Sequence edits in a minibinder against a LytT family response regulator

The target is a two-component system response regulator of the LytT family from Pseudarcicella hirudinis, possibly a single domain of it.

Target sequence: MNTLTTFPQSTIIPGIMPGNGNYAQAKPLSIYINKKTKYINIDDIVMLQGESNYTFIYLTNGKKILLSKTLKDFEAILTLHPFVRIHKSYLINLNYLQSFEVKHEYFVVMKTGQKVDISRRKKVAFQRKATAYLSGRQHFDWVL

Starting binder sequence: MPSIYDNEENRRVFSRIAEEYVTPEQRAEFEEVFARYSGKEQARELLRLLRKYLPDGVEVGEVQ

Computed backbone of the complex, before any changes:
Amino acid sequence: MNTLTTFPQSTIIPGIMPGNGNYAQAKPLSIYINKKTKYINIDDIVMLQGESNYTFIYLTNGKKILLSKTLKDFEAILTLHPFVRIHKSYLINLNYLQSFEVKHEYFVVMKTGQKVDISRRKKVAFQRKATAYLSGRQHFDWVL
Amino acid sequence: MPSIYDNEENRRVFSRIAEEYVTPEQRAEFEEVFARYSGKEQARELLRLLRKYLPDGVEVGEVQ
Repeated sequence: MNTLTTFPQSTIIPGIMPGNGNYAQAKPLSIYINKKTKYINIDDIVMLQGESNYTFIYLTNGKKILLSKTLKDFEAILTLHPFVRIHKSYLINLNYLQSFEVKHEYFVVMKTGQKVDISRRKKVAFQRKATAYLSGRQHFDWVL
Repeated sequence: MPSIYDNEENRRVFSRIAEEYVTPEQRAEFEEVFARYSGKEQARELLRLLRKYLPDGVEVGEVQ
């Protein structure tokens, strides 16, 4: 029985990106790498992985950046973007969600290839946020 | 709020990162840092070692 749910992805956009709204107004993440300032477009973040006081940021280009800030701190920074906490250690961007299962196993598959567990405590919140995202995206696609 | 300068936390976090990205031979340098340094200085040296051994495409930064 196929229990995977294929999620509408930003990569299947028919020439229209839903990024001209609040996301276009969001400030980039400002970071220092080797004493040089770099700016990370939040729309390029696929997911974040927390390691206590540190967080790995996974980018669409396959790069990762380790930053000295907690996953909880990033949740607060990212409140205007479609990120969802699916695990104590993982925050994912729904724009890059490829598919998920929540019946027999609890996991997501990201467009960039990562398979990440959904903790049981996060299952309901994930489903709620994924549903809200789909509703907003269906409305957005229809109007545009 | 946990401090990134706690020696026990440093060991736990950086050992996990090193396990994924660093060979067993390279880990000897991490163990030397755990033994030789503490607190803030230890974290700084661990980040320096990560920058040295992390593969292309994995970088270490600081939020402004």

Every structure and effect reported here is a computed prediction, not a measurement.

Round 1. The edit p.Glu62Leu changes a binder loop residue that forms a backbone-to-backbone hydrogen bond with target Tyr32. Swapping in leucine is predicted to leave a much weaker binder, and the starting sequence remains the working design. No reliable binding pose emerges. Leucine could make the same backbone bond, so the loop may need a polar side chain here.

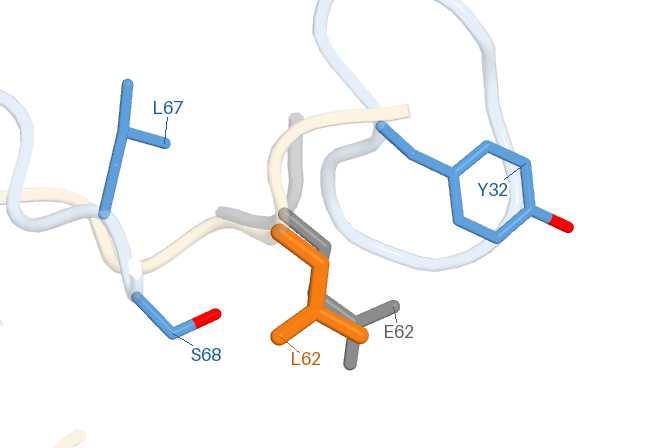
The site of p.Glu62Leu with target Tyr32, Leu67 and Ser68, showing the old side chain in gray, the new one in orange and target residues in blue. Dashes in these pictures mark polar contacts in a single prediction; the text goes by what most predictions agree on, which may be fewer bonds.

Round 2. In p.Ser15Ala/p.Val22Leu, neither binder Ser15 in helix 1 nor Val22 in the following loop has a steady target contact. Computed scoring places the pair far below the working design, and both edits are dropped. The complex cannot be modelled with confidence. Contacts do not explain this, and the two effects cannot be separated here.

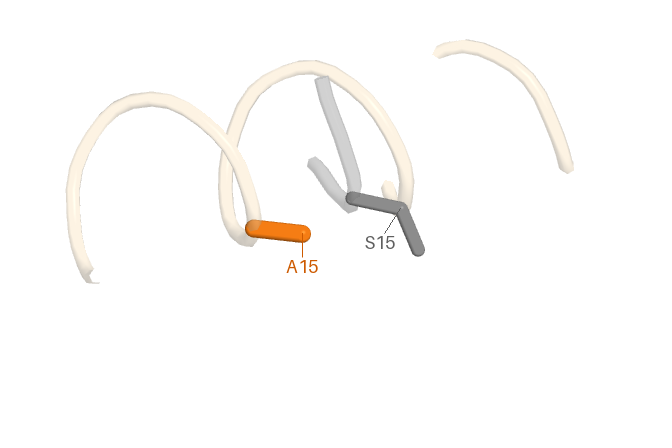
The site of p.Ser15Ala, with no target residue close enough to draw.

Round 3. The edit p.Val58Pro replaces a binder strand residue that packs against target Lys64. Proline is expected to lower affinity sharply and is not kept. The binder has no dependable pose. Proline lacks an amide hydrogen and restricts the backbone, which probably disturbs the pairing of neighbouring binder Gly57 and Glu59 with the target strand.

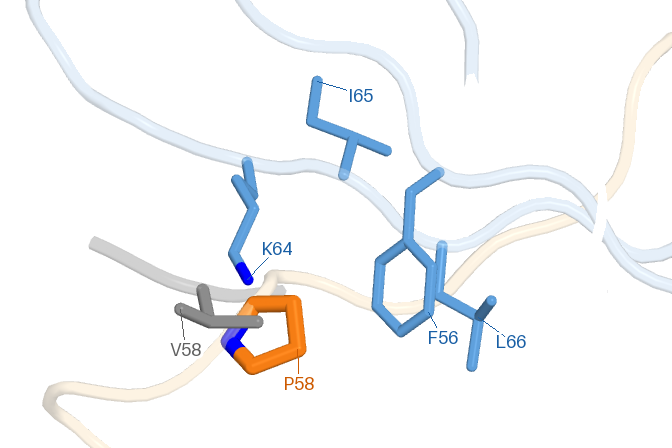
The site of p.Val58Pro with target Phe56, Lys64, Ile65 and Leu66.

Round 4. The edit p.Gly61Met adds a side chain where the binder loop hydrogen-bonds, backbone to backbone, with target Leu66. The modelled result is a much weaker binder, so glycine stays. The placement of the variant is uncertain. This close approach may leave no room for a long side chain, or may require backbone angles that favor glycine.

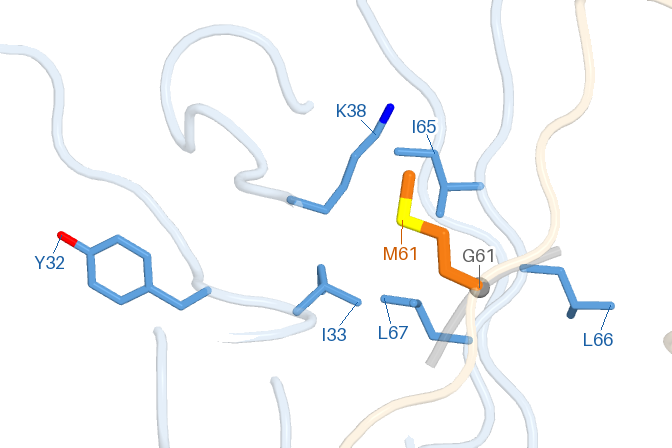
The site of p.Gly61Met with target Tyr32, Ile33, Ile65, Leu66 and Leu67.

Round 5. The edit p.Glu59Phe alters a binder strand residue that packs on target Ile33 and forms backbone hydrogen bonds with target Lys64 and Leu66. Prediction places it far below the working design, which is unchanged. No credible pose is found. A wholly nonpolar side chain may be a poor match for the nearby target lysines.

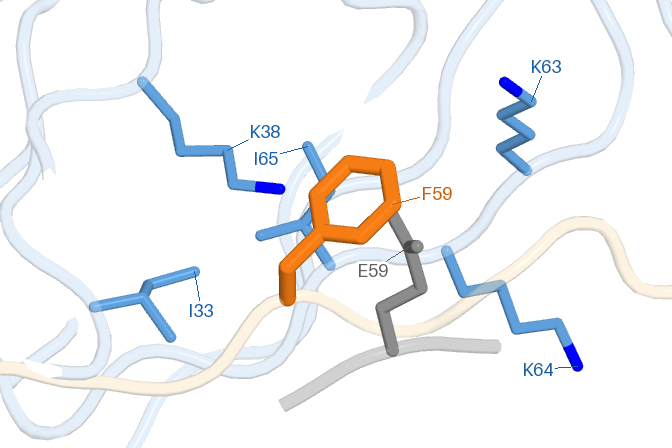
The site of p.Glu59Phe with target Ile33, Lys38, Lys63, Lys64 and Ile65.

Round 6. In p.Glu9Leu/p.Glu62Asp, binder Glu9 in helix 1 packs against and hydrogen-bonds to target Ser52, while Glu62 pairs with the backbone of target Tyr32. The pair is expected to leave affinity roughly intact and is not adopted.

Leu9 only grazes target Ser52 and Asn53. Asp62 keeps the Tyr32 bond, packs on target Ile33 and Asn34, and adds hydrogen bonds with target Asn34, Lys35 and Ser68. Binder Gln64 gains a bond to target Ser68 but loses its backbone pairing with Ser30, and binder Val63 leaves target Leu67 and Lys69. These gains and losses may cancel.

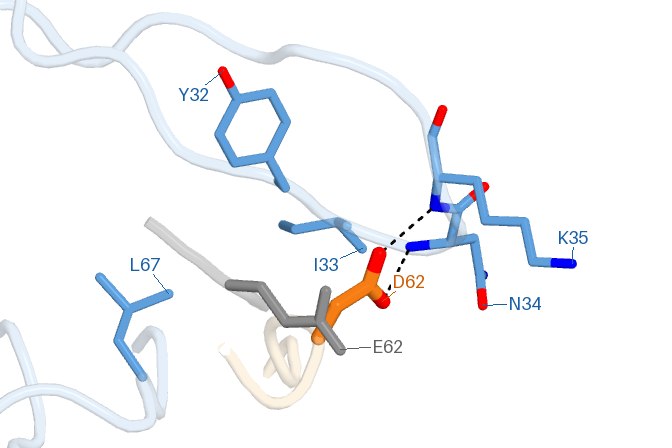
The site of p.Glu62Asp with target Tyr32, Ile33, Asn34, Lys35 and Leu67.

Round 7. The edit p.Glu59Arg reverses the charge of the binder strand residue that touches target Ile33, Lys64 and Leu66. Swapping in arginine is predicted to weaken binding, and it is discarded. Arg59 retains the packing and both backbone bonds, although binder Ile4 loses contact with target Asn53. Repulsion from target Lys38 and Lys64 is a plausible cause.

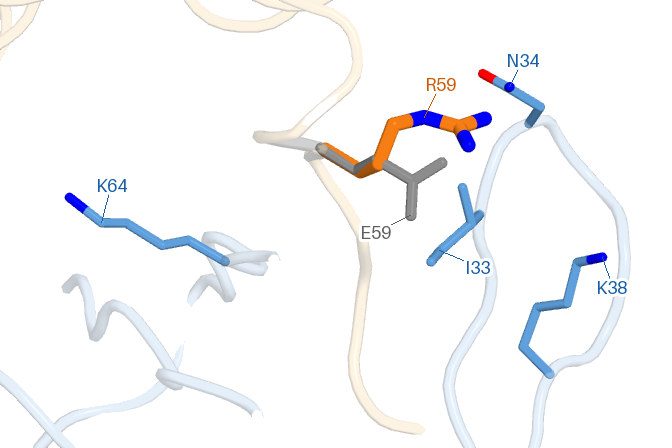
The site of p.Glu59Arg with target Ile33, Asn34, Lys38 and Lys64.

Round 8. The edit p.Tyr5Thr shrinks a residue in the binder's N-terminal loop that makes no lasting target contact. Computed scoring places it above the working design, and it is carried forward. Thr5 also stays clear of the target, and binder Ile4 no longer packs on target Asn53. The contacts do not account for the gain.

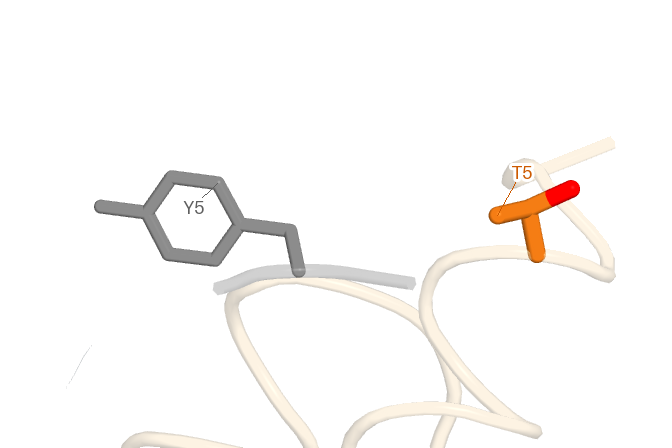
The site of p.Tyr5Thr, with the old binder laid onto the new pose and no target residue close enough to draw.

Round 9. The edits p.Glu62Trp/p.Gln64Glu both lie in the binder's C-terminal loop. Glu62 pairs with the backbone of target Tyr32, while Gln64 packs against and hydrogen-bonds to target Ser30 and Tyr32. Together they are expected to reduce affinity greatly, and neither is kept. No reliable pose remains. Tryptophan may share the drawback of leucine at 62, and glutamate removes a hydrogen-bond donor at 64, so either could be responsible.

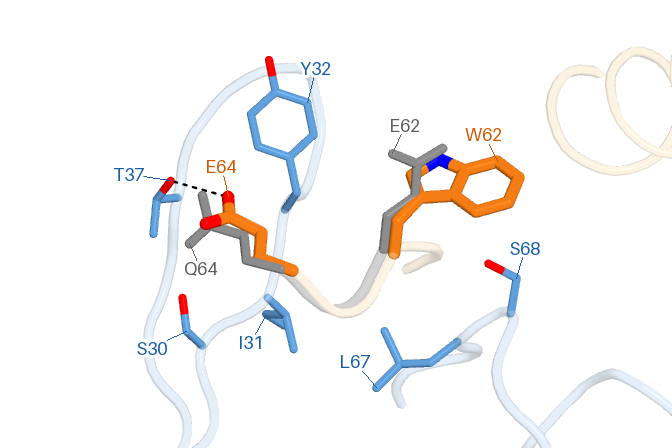
The sites of p.Glu62Trp/p.Gln64Glu with target Ser30, Ile31, Tyr32, Thr37, Leu67 and Ser68.

Round 10. The edit p.Val22Leu, now alone, enlarges a binder loop residue with no steady target contact. It is predicted to give a stronger binder and joins Thr5 in the working design.

Leu22 remains off the interface, but binder Arg12 gains packing and a salt bridge with target Glu51, and binder Glu20 forms a salt bridge with target Lys64. Leucine may subtly reposition helix 1. The predicted loss in round 2 may therefore reflect p.Ser15Ala, the combination, or the earlier background with Tyr5.

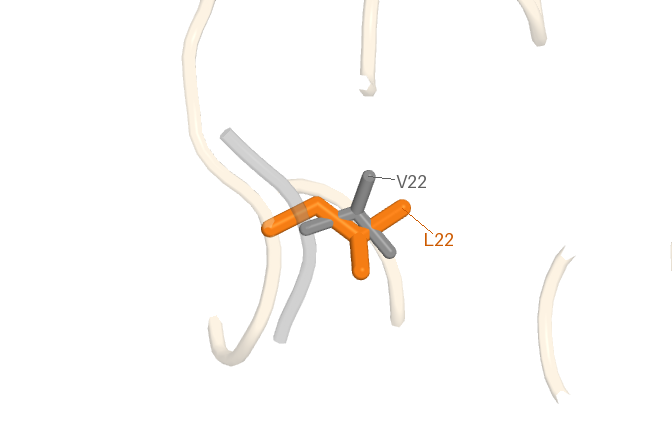
The site of p.Val22Leu, with no target residue close enough to draw.

Round 11. In p.Asn7Asp/p.Glu59Tyr, binder Asn7 in helix 1 has no persistent target contact. Glu59 packs on target Ile33, pairs with the backbone of Lys64 and Leu66, and in this design forms a salt bridge with target Lys38. Prediction places the pair above the working design, and both edits are retained.

Asp7 makes no steady contact. Tyr59 gives up the salt bridge, keeps the other contacts and adds packing on target Lys63. Binder Leu47 and Val63 lose their packing on target Tyr54 and Phe74, respectively. Tyrosine's hydroxyl may suit the lysine-rich surroundings better than bare phenylalanine, but the background differs from round 5, and neither edit can be credited alone.

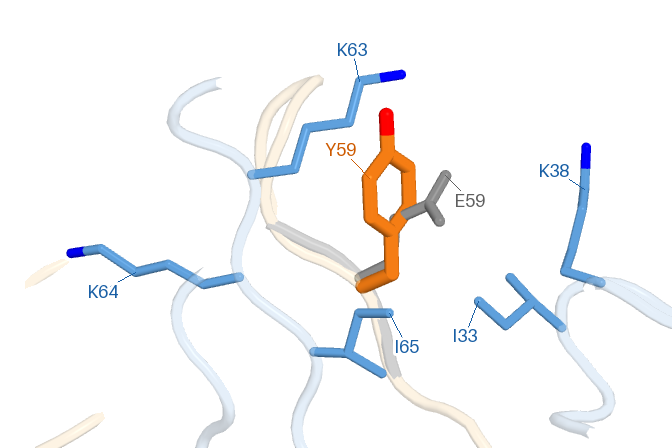
The site of p.Glu59Tyr with target Ile33, Lys38, Lys63, Lys64 and Ile65.

Round 12. The edit p.Glu62Leu recurs in the updated binder, where Glu62 still pairs with the backbone of target Tyr32. It is expected to lower affinity steeply and is set aside. The pose is again uncertain. Only variants with glutamate or aspartate here hold a pose, suggesting that an acidic side chain suits this spot near target Lys35.

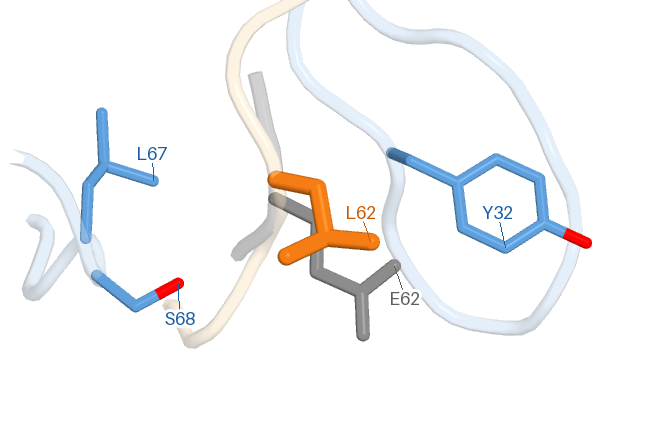
The site of p.Glu62Leu in the updated binder, with target Tyr32, Leu67 and Ser68.

Round 13. The edit p.Leu47Val shortens a residue in binder helix 3 that lightly brushes target Tyr54, Leu66 and Ser68. Swapping in valine gives a much weaker binder in the prediction, so leucine stays. Val47 has no steady target contact. Such light contacts hardly explain so large a loss, and valine, which is less favorable in helices, may also loosen the binder's own packing.

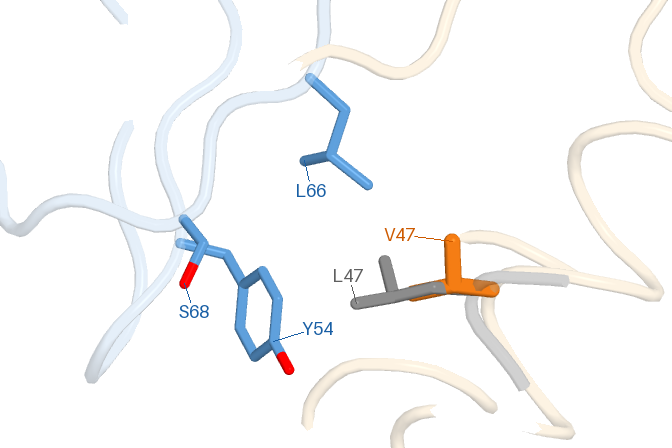
The site of p.Leu47Val with target Tyr54, Leu66 and Ser68.

Round 14. The edit p.Gly61Arg puts a long, charged side chain on the binder loop residue bonded to the backbone of target Leu66. Computed scoring places it far below the working design, and it is rejected. No trustworthy pose results. Arginine and methionine differ in charge yet fare alike, which points to limited space or backbone geometry.

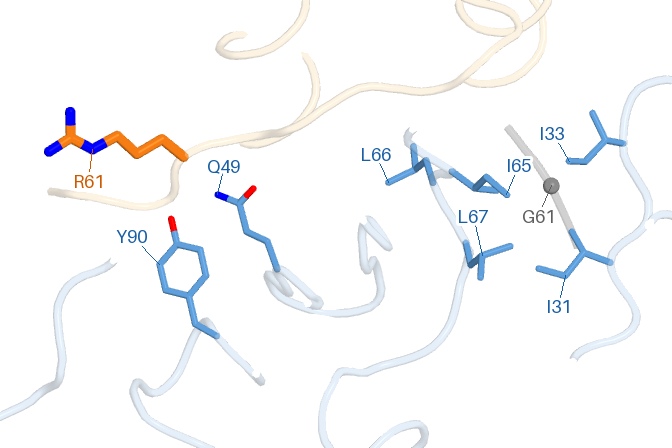
The p.Gly61Arg variant laid onto the earlier design's pose, with target Ile31, Ile33, Gln49, Ile65, Leu66, Leu67 and Tyr90.

Round 15. The edit p.Asn10Glu lengthens a residue in binder helix 1 that just reaches target Tyr54. It is expected to leave affinity about the same, and the working design keeps asparagine. Glu10 packs on Tyr54 and hydrogen-bonds to it. The cost of stripping water from the carboxylate may offset these contacts.

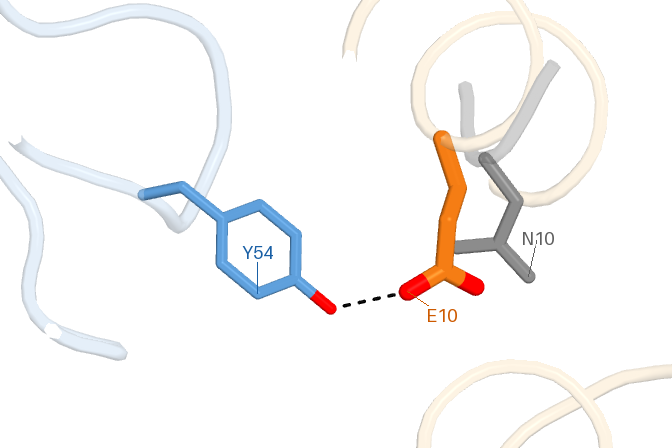
The site of p.Asn10Glu with target Tyr54.

Round 16. The edit p.Tyr59Ile replaces the binder strand residue that packs on target Ile33 and Lys63 and pairs with the backbone of Lys64 and Leu66. Isoleucine is predicted to leave a far weaker binder and is not carried forward. The variant cannot be placed confidently. Like phenylalanine, isoleucine has no polar tip, so hydrophobic bulk alone appears insufficient here.

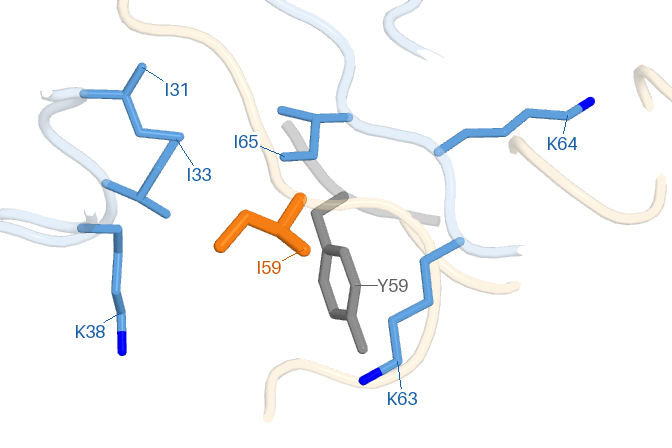
The site of p.Tyr59Ile with target Ile31, Ile33, Lys38, Lys63, Lys64 and Ile65.

Round 17. The edit p.Val58Asp introduces a charge at a binder strand residue that now packs on target Phe56. Prediction places it far below the working design, and valine remains. No dependable pose is obtained. Aspartate is ill suited to packing against an aromatic ring and, like proline, is a poor strand former, which may explain both results.

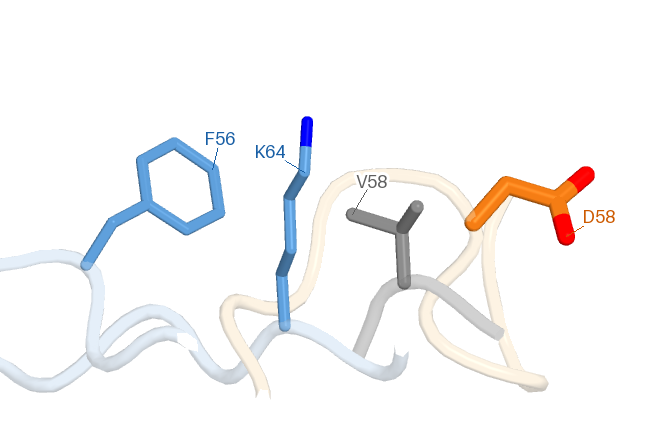
The p.Val58Asp variant laid onto the earlier design's pose, with target Phe56 and Lys64.

Round 18. The edit p.Val13Gln changes a residue in binder helix 1 that packs against target Glu51 and Tyr54. It is expected to reduce affinity markedly and is dropped. The model yields no convincing complex. A longer, polar side chain probably fits poorly where compact valine meets the tyrosine ring.

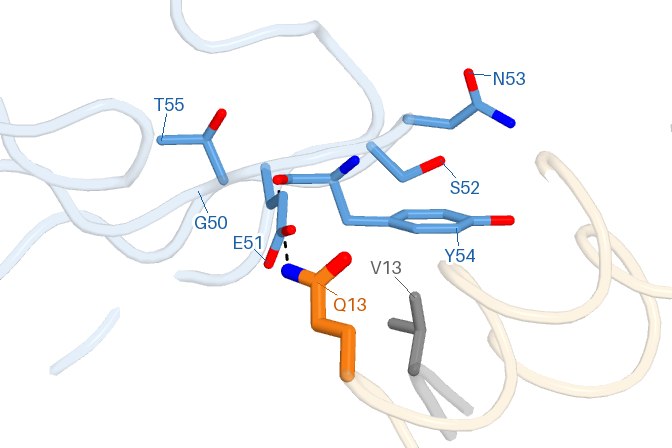
The site of p.Val13Gln with target Gly50, Glu51, Ser52, Asn53, Tyr54 and Thr55.

The best design overall is the one from round 11, carrying p.Tyr5Thr/p.Asn7Asp/p.Val22Leu/p.Glu59Tyr. Its interface is modelled with confidence, and its predicted binding is far better than that of the starting design. Of the edited residues, only Tyr59 steadily touches the target.

Final binder sequence: MPSITDDEENRRVFSRIAEEYLTPEQRAEFEEVFARYSGKEQARELLRLLRKYLPDGVYVGEVQ

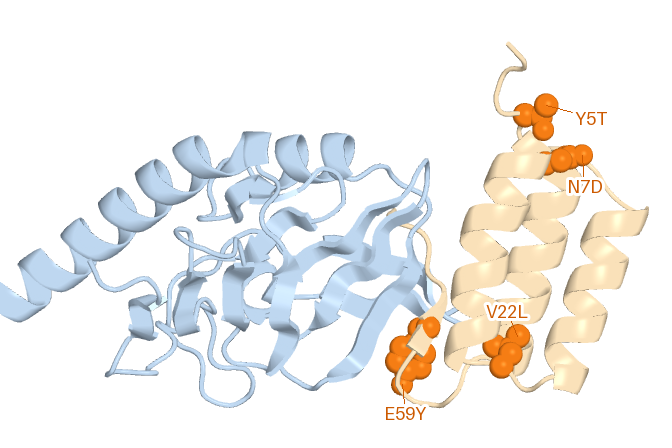
The final complex, with the target in pale blue, the binder in pale orange and side chains that differ from the start as orange spheres.

The predictions favor a binder that engages this target with both a helix and an extended C-terminal segment. On the helix, nonpolar Val13 and Phe14 cover target Tyr54, and Ile17 packs on target Phe56 and Leu66. Binder Arg12 and Arg16 form salt bridges with target Glu51, and Tyr21 hydrogen-bonds to target Lys64. In the extended segment, binder residues 57, 59 and 61 pair with the backbone of target Lys64 and Leu66, while 62 and 64 pair with target Tyr32 and Ser30. Binder Val63 packs on target Leu67 and Lys69, and Gln64 also hydrogen-bonds to target Thr37.

The favored binder side chains are valine at 13 and 58, leucine at 47, glycine at 61 and an acidic residue at 62. Position 59 appears to suit tyrosine, tested only alongside Asp7, or glutamate. Away from the interface, Thr5 and Leu22 each improve predicted binding. The predictions disfavor glutamine at 13, valine at 47, proline or aspartate at 58, positive or wholly nonpolar side chains at 59, long side chains at 61 and hydrophobic ones at 62.